Client: A phenylalanine in a loop stands out at this site on DOPA 4,5-dioxygenase from Dimargaritaceae. I have a 66-residue minibinder to discuss against it.

The target sequence is: MASATIFPSPIAAYDIHVYFDHTNVDQTQIAQQFHAHIAKTFPNLRLFGLCRGPVGPHVTGMFQGIIGTPEEFGAVVPWLTLNRRGLSILLHPHTGDDVADHSIYAIWIGDQMPINLDVLRRLRH

The starting binder is: MTYEEIERLVKEKMEALIAELKNRNPRKHREAKLAYEILKSMLARGMAISEIRENLESRVDYLLSD

This is the structural model for those sequences.
């Protein structure tokens, strides 16, 4: 029996990753402004600060948020489609299979970006 | 705070957290390992201490939450 307040198994949450070209001062400023806009609009959303270059599986600068409930998903995702300022966004579930989550289960809002899956494969251990 | 101090803090906090989560929460254990990679990358890039500290604190808070 699925609850209206939680995602269906095996999905524990969704991540968003917002990508920006960290070598471009203007795009980095756009990303900072978008981060602030998300934080203001969704003050309870779990949102981490910008990483200003490649990190882990991510090949450009990015910042991350975590969508914890179906209610948050339904509010945040449509808002992202309208407000992303041209930045690409990876939306993926947490299912326990990190490689699949970042590939075959991934949803892209905007242009798809390369993801370094080998990093995720190494972290399985 | 110096760069050496924030580097040590990240290492100490994240290694302890990863060890704690290994048997208690497999999902957050995997997330903690990835978070540590993110924080190490921020350190290697020479990002501001305040940005790294804030990111560390936010990630620790999330990873310890239920």
């Amino acid at each position: 029996m699925a609850s209206a307040t939680i995602f269906p198994s095996p999905i524990a949450a969704y991540d968003i990753h917002v990508y920006f070209d960290h070598t471009n001062v203007d795009q980095t400023q756009i990303a900072q402004q978008f981060h602030a806009h998300i934080a203001k609009t969704f003050p309870n959303l779990r949102l981490f600060g910008l990483c200003r270059g490649p990190v882990g599986p991510h090949v450009t600068g990015m910042f991350q948020g975590i969508i914890g409930t179906p209610e948050e998903f339904g509010a945040v995702v449509p808002w992202l489609t309208l407000n992303r300022r041209g930045l690409s966004i990876l939306l993926h579930p947490h299912t326990g299979d990190d490689v699949a989550d970042h590939s075959i289960y991934a949803i892209w809002i905007g242009d798809q970006m390369p993801i370094n899956l080998d990093v995720l494969r190494r972290l399985r251990h | 705070m110096t760069y050496e101090e924030i580097e040590r803090l990240v290492k100490e906090k994240m290694e302890a957290l990863i060890a704690e989560l290994k048997n208690r929460n497999p999902r957050k254990h995997r997330e903690a390992k990835l978070a540590y990679e993110i924080l190490k990358s921020m350190l290697a890039r020479g990002m501001a201490i305040s940005e790294i500290r804030e990111n560390l604190e936010s990630r620790v808070d999330y990873l310890l939450s239920d």

Consultant: That is the target's Phe48, which meets the binder's third helix, while the second helix runs past target Val55, His94 and Leu123. All structures and outcomes here are computed, reflecting a model's assessment of each interface rather than measurements. Each design is compared with the best so far, the baseline.

Client: What does E37H do? The binder's Glu37, in the second helix, rests against target Leu123.

Consultant: Predicted binding is essentially unchanged. His37 keeps that contact and also reaches target Gly56 and Val119, but the wider reach brings no evident benefit. Glu37 stays.

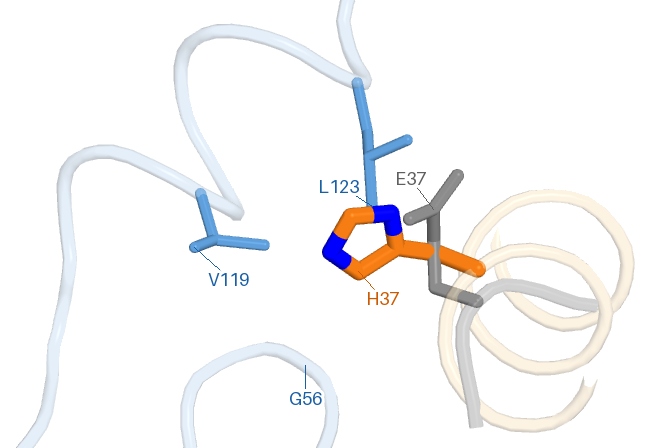
E37H beside target Gly56, Val119 and Leu123, with the old side chain gray, the new one orange and target residues blue. These views use one predicted model apiece and draw its polar contacts as dashes; the text counts only contacts that most of the models share.

Client: And E37K, reversing the charge next to Leu123?

Consultant: That design is a poorer predicted binder. Lys37 only grazes target Val55 and Leu123, and binder Arg27 and Arg30 lose touch with target Ala12 and Gly96, respectively. Lysine may simply sit less well against Leu123 than glutamate or histidine does.

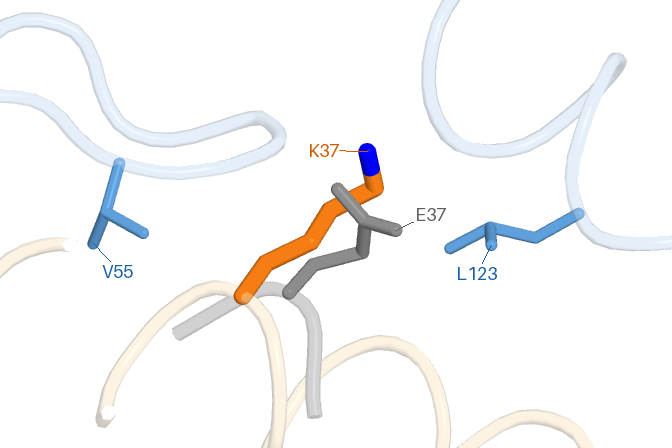
E37K with target Val55 and Leu123.

Client: In the third helix, binder Tyr62 lies against target Arg46, Phe48 and Ile66. How does Y62E fare?

Consultant: Predicted binding is reduced. Glu62 touches the same residues, but a charged group probably suits the nonpolar Phe48 and Ile66 poorly. Some contacts form elsewhere, while the losses include binder Arg30's salt bridge to target Asp98 and binder Asn55's hydrogen bond to the target's Gly49 backbone.

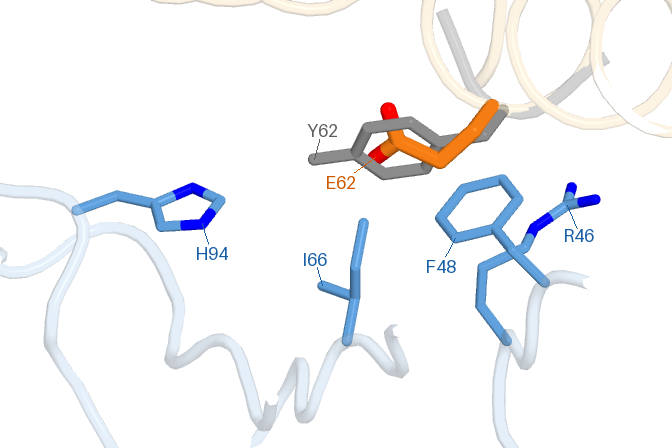
Y62E among target Arg46, Phe48, Ile66 and His94.

Client: What if Y62L offers that same patch a leucine in place of the ring?

Consultant: This is also a poorer predicted binder than the baseline. Leu62 meets target Arg46 and Ile66 but misses Phe48, and binder Asn55 again loses its hydrogen bond. Being hydrophobic is apparently not enough here.

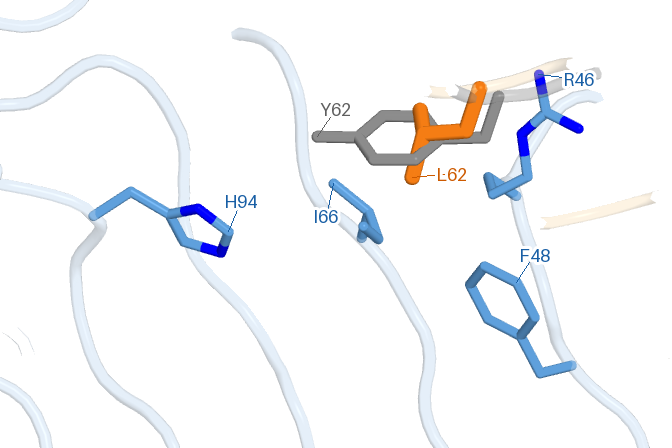
Y62L with target Arg46, Phe48, Ile66 and His94.

Client: A turn away, binder Arg59 leans on target Phe48 and hydrogen-bonds to Gln64. What comes of R59H?

Consultant: It reduces predicted binding. His59 still touches Phe48, but the bond to Gln64 is gone, probably because histidine lacks arginine's reach. Other contacts shift too, so that may be only part of the cause.

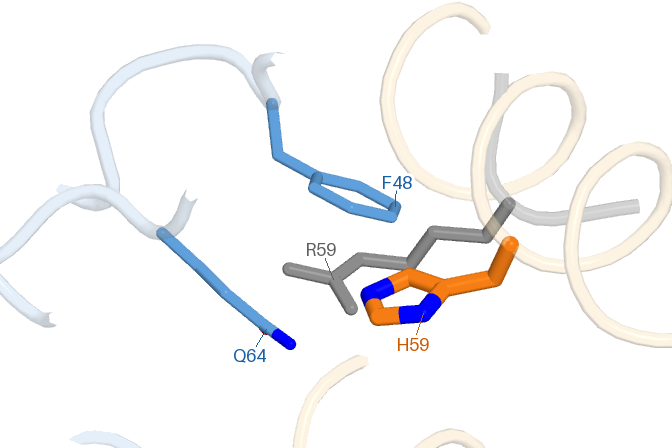
R59H beside target Phe48 and Gln64.

Client: Back at binder Tyr62, with its contacts to target Arg46, Phe48 and Ile66, what about Y62V?

Consultant: Predicted binding holds about level, and the baseline keeps tyrosine. Like leucine, Val62 touches Arg46 and Ile66 and gives up Phe48, so losing Phe48 cannot alone explain leucine's result. Binder Asn55 keeps its hydrogen bond this time, though binder Glu51 loses its salt bridge to target Arg52. The contacts don't settle why valine is tolerated.

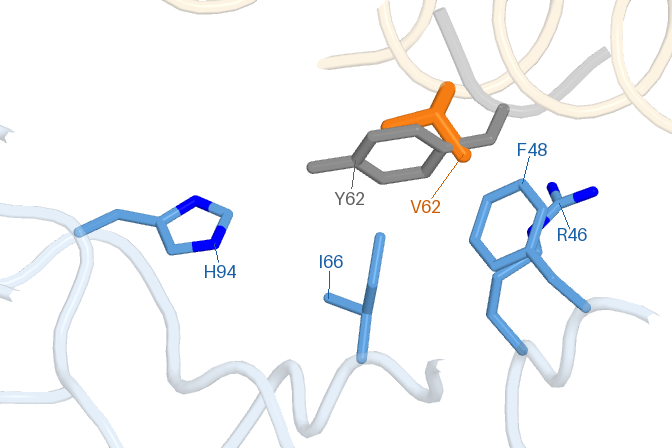
Y62V among target Arg46, Phe48, Ile66 and His94.

Client: In the baseline, that third-helix Glu51 pairs with target Arg52. What happens with E51L?

Consultant: The result is a poorer predicted binder. Leu51 settles against target Gly49 and cannot form a salt bridge, and binder Asn55's bond to Gly49 disappears. A nonpolar contact seems an inadequate replacement for those polar ones.

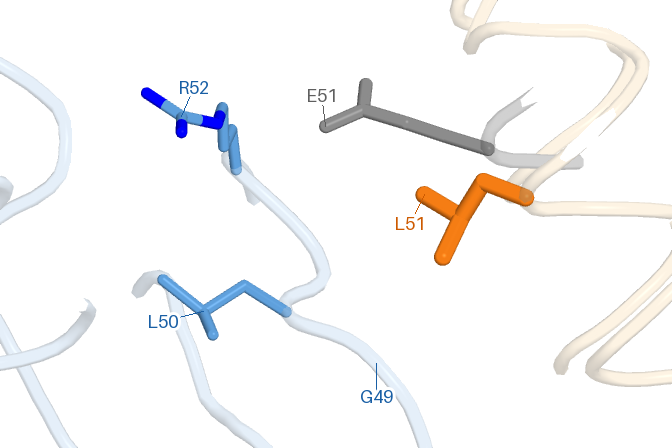
E51L near target Gly49, Leu50 and Arg52.

Client: And E51I, replacing Arg52's partner with isoleucine?

Consultant: Predicted binding is sharply reduced. Ile51 merely brushes target Leu50, so the charge pair is lost with almost nothing in return. Isoleucine's branching near the backbone may also be awkward in this helix.

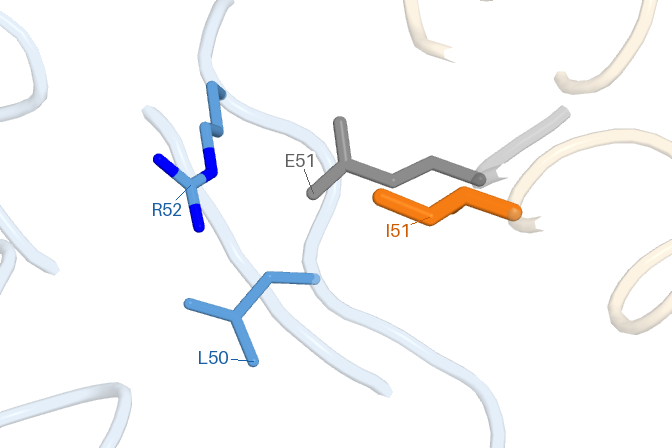
E51I with target Leu50 and Arg52.

Client: Binder Ser41, in the second helix, sits against target Val55. How does S41M compare?

Consultant: It is a poorer predicted binder. Met41 touches the same valine and gains no other partner. The contacts offer no explanation, although a long side chain might be hard to fit so close to the target loop.

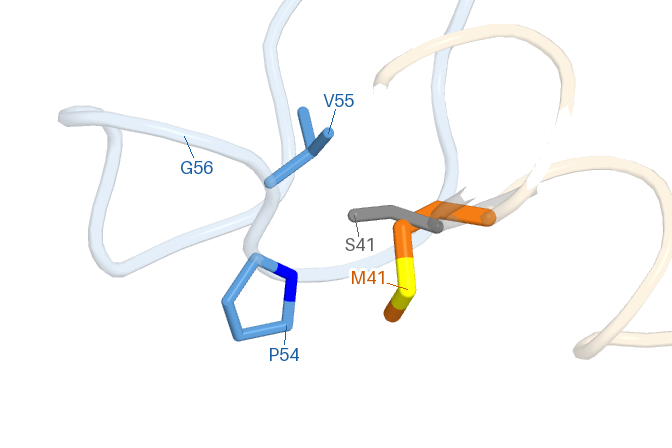
S41M beside target Pro54, Val55 and Gly56.

Client: On the same helix, Lys33 touches target Leu123 and hydrogen-bonds to its backbone. What does K33M do?

Consultant: There is little difference in predicted binding. Met33 stays against Leu123 without the hydrogen bond, which suggests the bond adds little. The change is not carried forward.

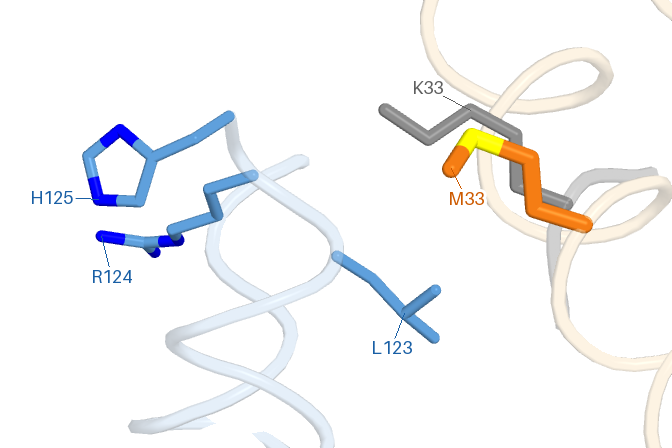
K33M near target Leu123, Arg124 and His125.

Client: What about E51Y, putting an aromatic ring where binder Glu51 bridges to target Arg52?

Consultant: That design is a much poorer predicted binder. Tyr51 contacts target Gly49 and hydrogen-bonds to the Leu50 backbone, but both the salt bridge and binder Asn55's bond to Gly49 are lost. As with leucine and isoleucine, the missing negative charge is a likely cause.

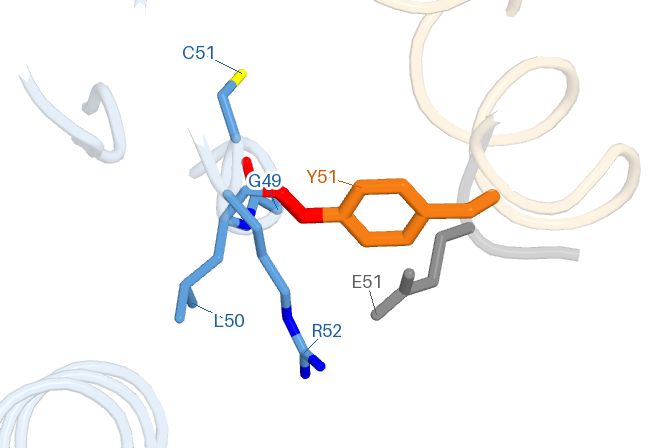
E51Y along target Gly49, Leu50, Cys51 and Arg52.

Client: Binder Glu31, in the second helix, lies against target His94 and hydrogen-bonds to it. What follows from E31T?

Consultant: Predicted binding is reduced. Thr31 makes no lasting contact with the target. Threonine can form hydrogen bonds, but it is probably too short to reach His94.

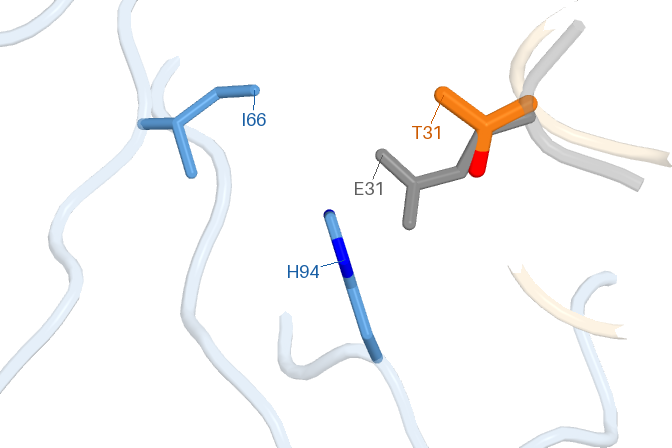
E31T with target Ile66 and His94.

Client: A turn along, binder Ala35 has no consistent contact with the target. How does A35F do?

Consultant: It is a better predicted binder and becomes the baseline. Phe35 reaches target Phe48, plausibly filling space that alanine leaves empty and burying more nonpolar surface. The gain comes even though binder Glu31 now lies near target Asp15, another negative charge.

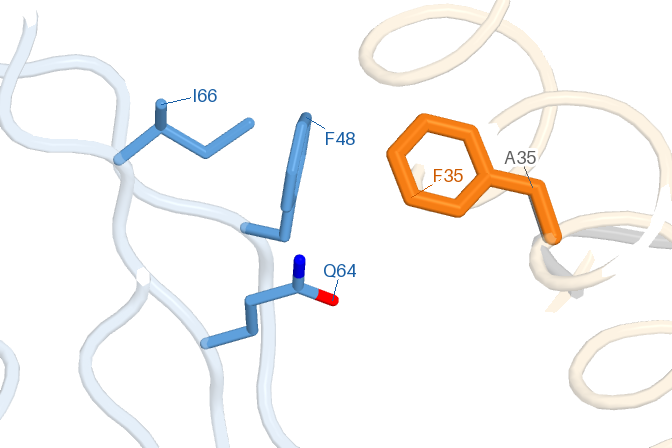
A35F beside target Phe48, Gln64 and Ile66.

Client: With Phe35 in place, binder Glu51 both rests on target Arg52 and forms a salt bridge with it. What about E51D?

Consultant: Predicted binding is improved, so Asp51 joins Phe35 in the baseline. It keeps the salt bridge, while the packing against Arg52 goes, as does binder Arg45's contact with target Gly53. The shorter, less flexible acid may hold its charge in a more favorable place.

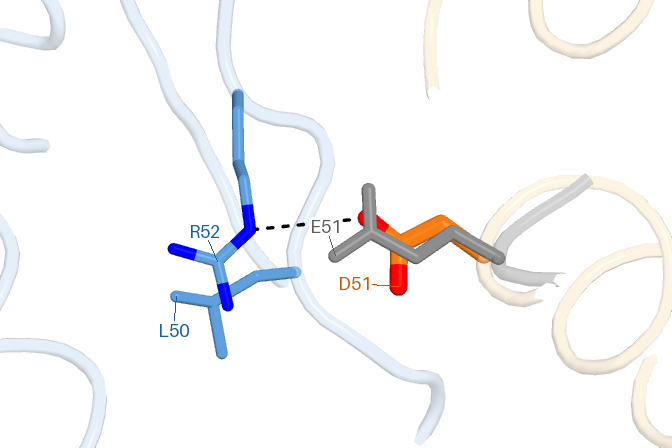
E51D near target Leu50 and Arg52.

Client: Binder Tyr62 still meets target Arg46, Phe48 and Ile66. What if Y62F removes its hydroxyl?

Consultant: That leaves predicted binding about the same. Phe62 keeps those partners, suggesting the hydroxyl is dispensable. Tyrosine remains in the baseline.

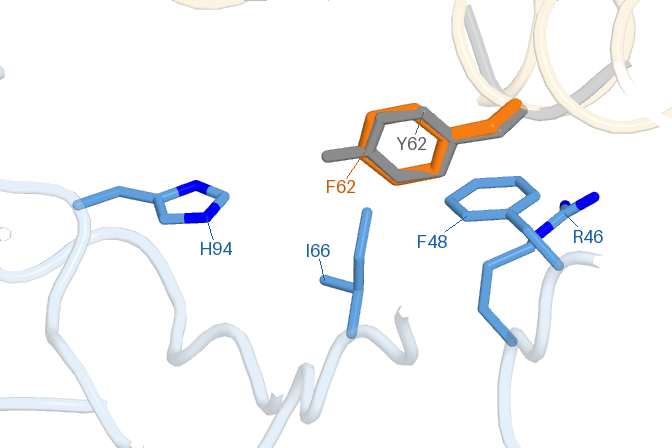
Y62F among target Arg46, Phe48, Ile66 and His94.

Client: And E54K? Binder Glu54, in the third helix, has no stable partner on the target.

Consultant: Predicted binding is effectively unchanged, and Glu54 stays. Lys54 finds no partner either, which is probably why reversing this charge matters so little.

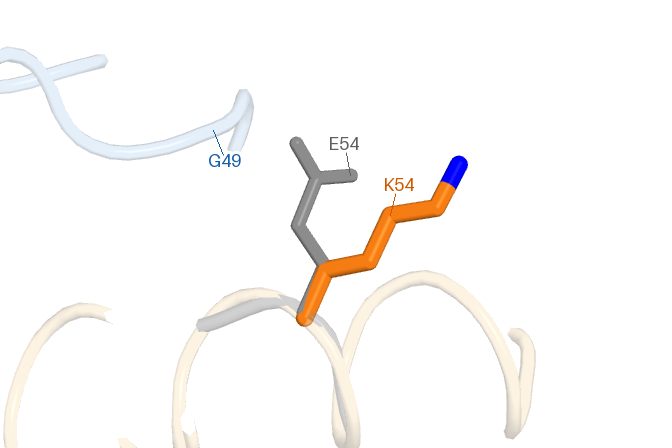
E54K with target Gly49.

Client: Binder Arg27, in the second helix, touches target Ala12. How does R27K fare?

Consultant: It is a comparable predicted binder, so Arg27 is retained. Lys27 keeps Ala12 and also touches and hydrogen-bonds to target His94, while binder Glu31 stops packing against that histidine. The gain and loss may cancel.

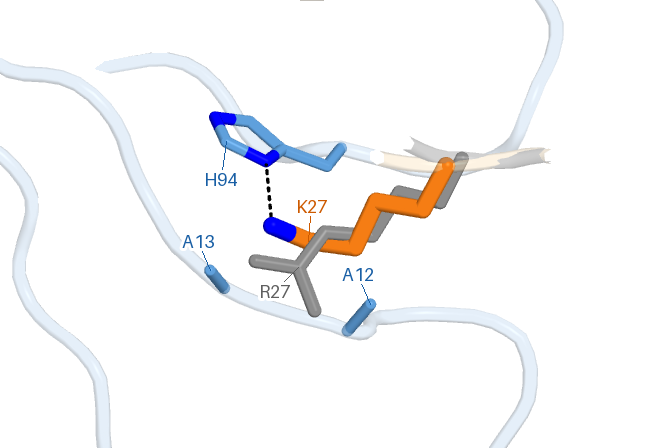
R27K near target Ala12, Ala13 and His94.

Client: Which design is best overall?

Consultant: The one carrying A35F and E51D, a far better predicted binder than the start, with a confidently modelled interface.

Its sequence is: MTYEEIERLVKEKMEALIAELKNRNPRKHREAKLFYEILKSMLARGMAISDIRENLESRVDYLLSD

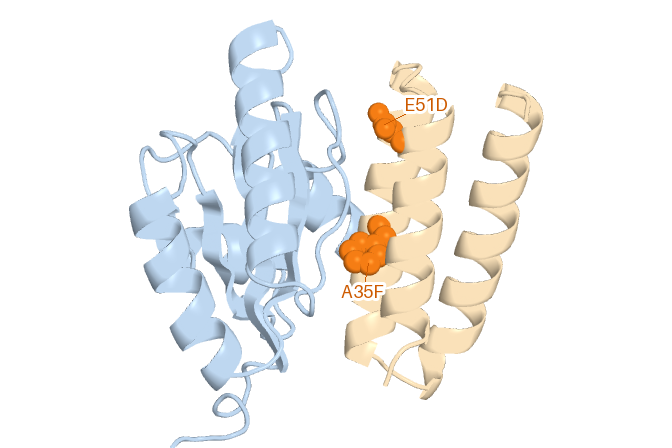
The final complex, with the target pale blue, the binder pale orange and the side chains changed by A35F and E51D as orange spheres.

Client: So what does this target want from a binder?

Consultant: The predictions favor surrounding target Phe48, with a phenylalanine at binder position 35 alongside Ser58, Arg59 and Tyr62. Position 62 takes tyrosine or phenylalanine, and tolerates valine in the starting design. They also favor an acid at binder position 51 facing target Arg52, preferably aspartate, and long polar side chains at binder positions 31 and 59: glutamate for target His94 and arginine for target Gln64.

The modelled interface also sets binder Leu34 against target Pro57, Leu120 and Leu123, binder Ile38 against Val55 and binder Met42 against Cys51, and pairs binder Asp61 with target Arg46, though no design tests those positions.

On the binder, the predictions argue most strongly against uncharged, bulky residues at 51. They also disfavor glutamate or leucine at 62, lysine at 37, methionine in place of the small Ser41, and the shorter threonine at 31 or histidine at 59. The changes tried at 27, 33 and 54 make little difference, and an added contact alone is no assurance of better predicted binding.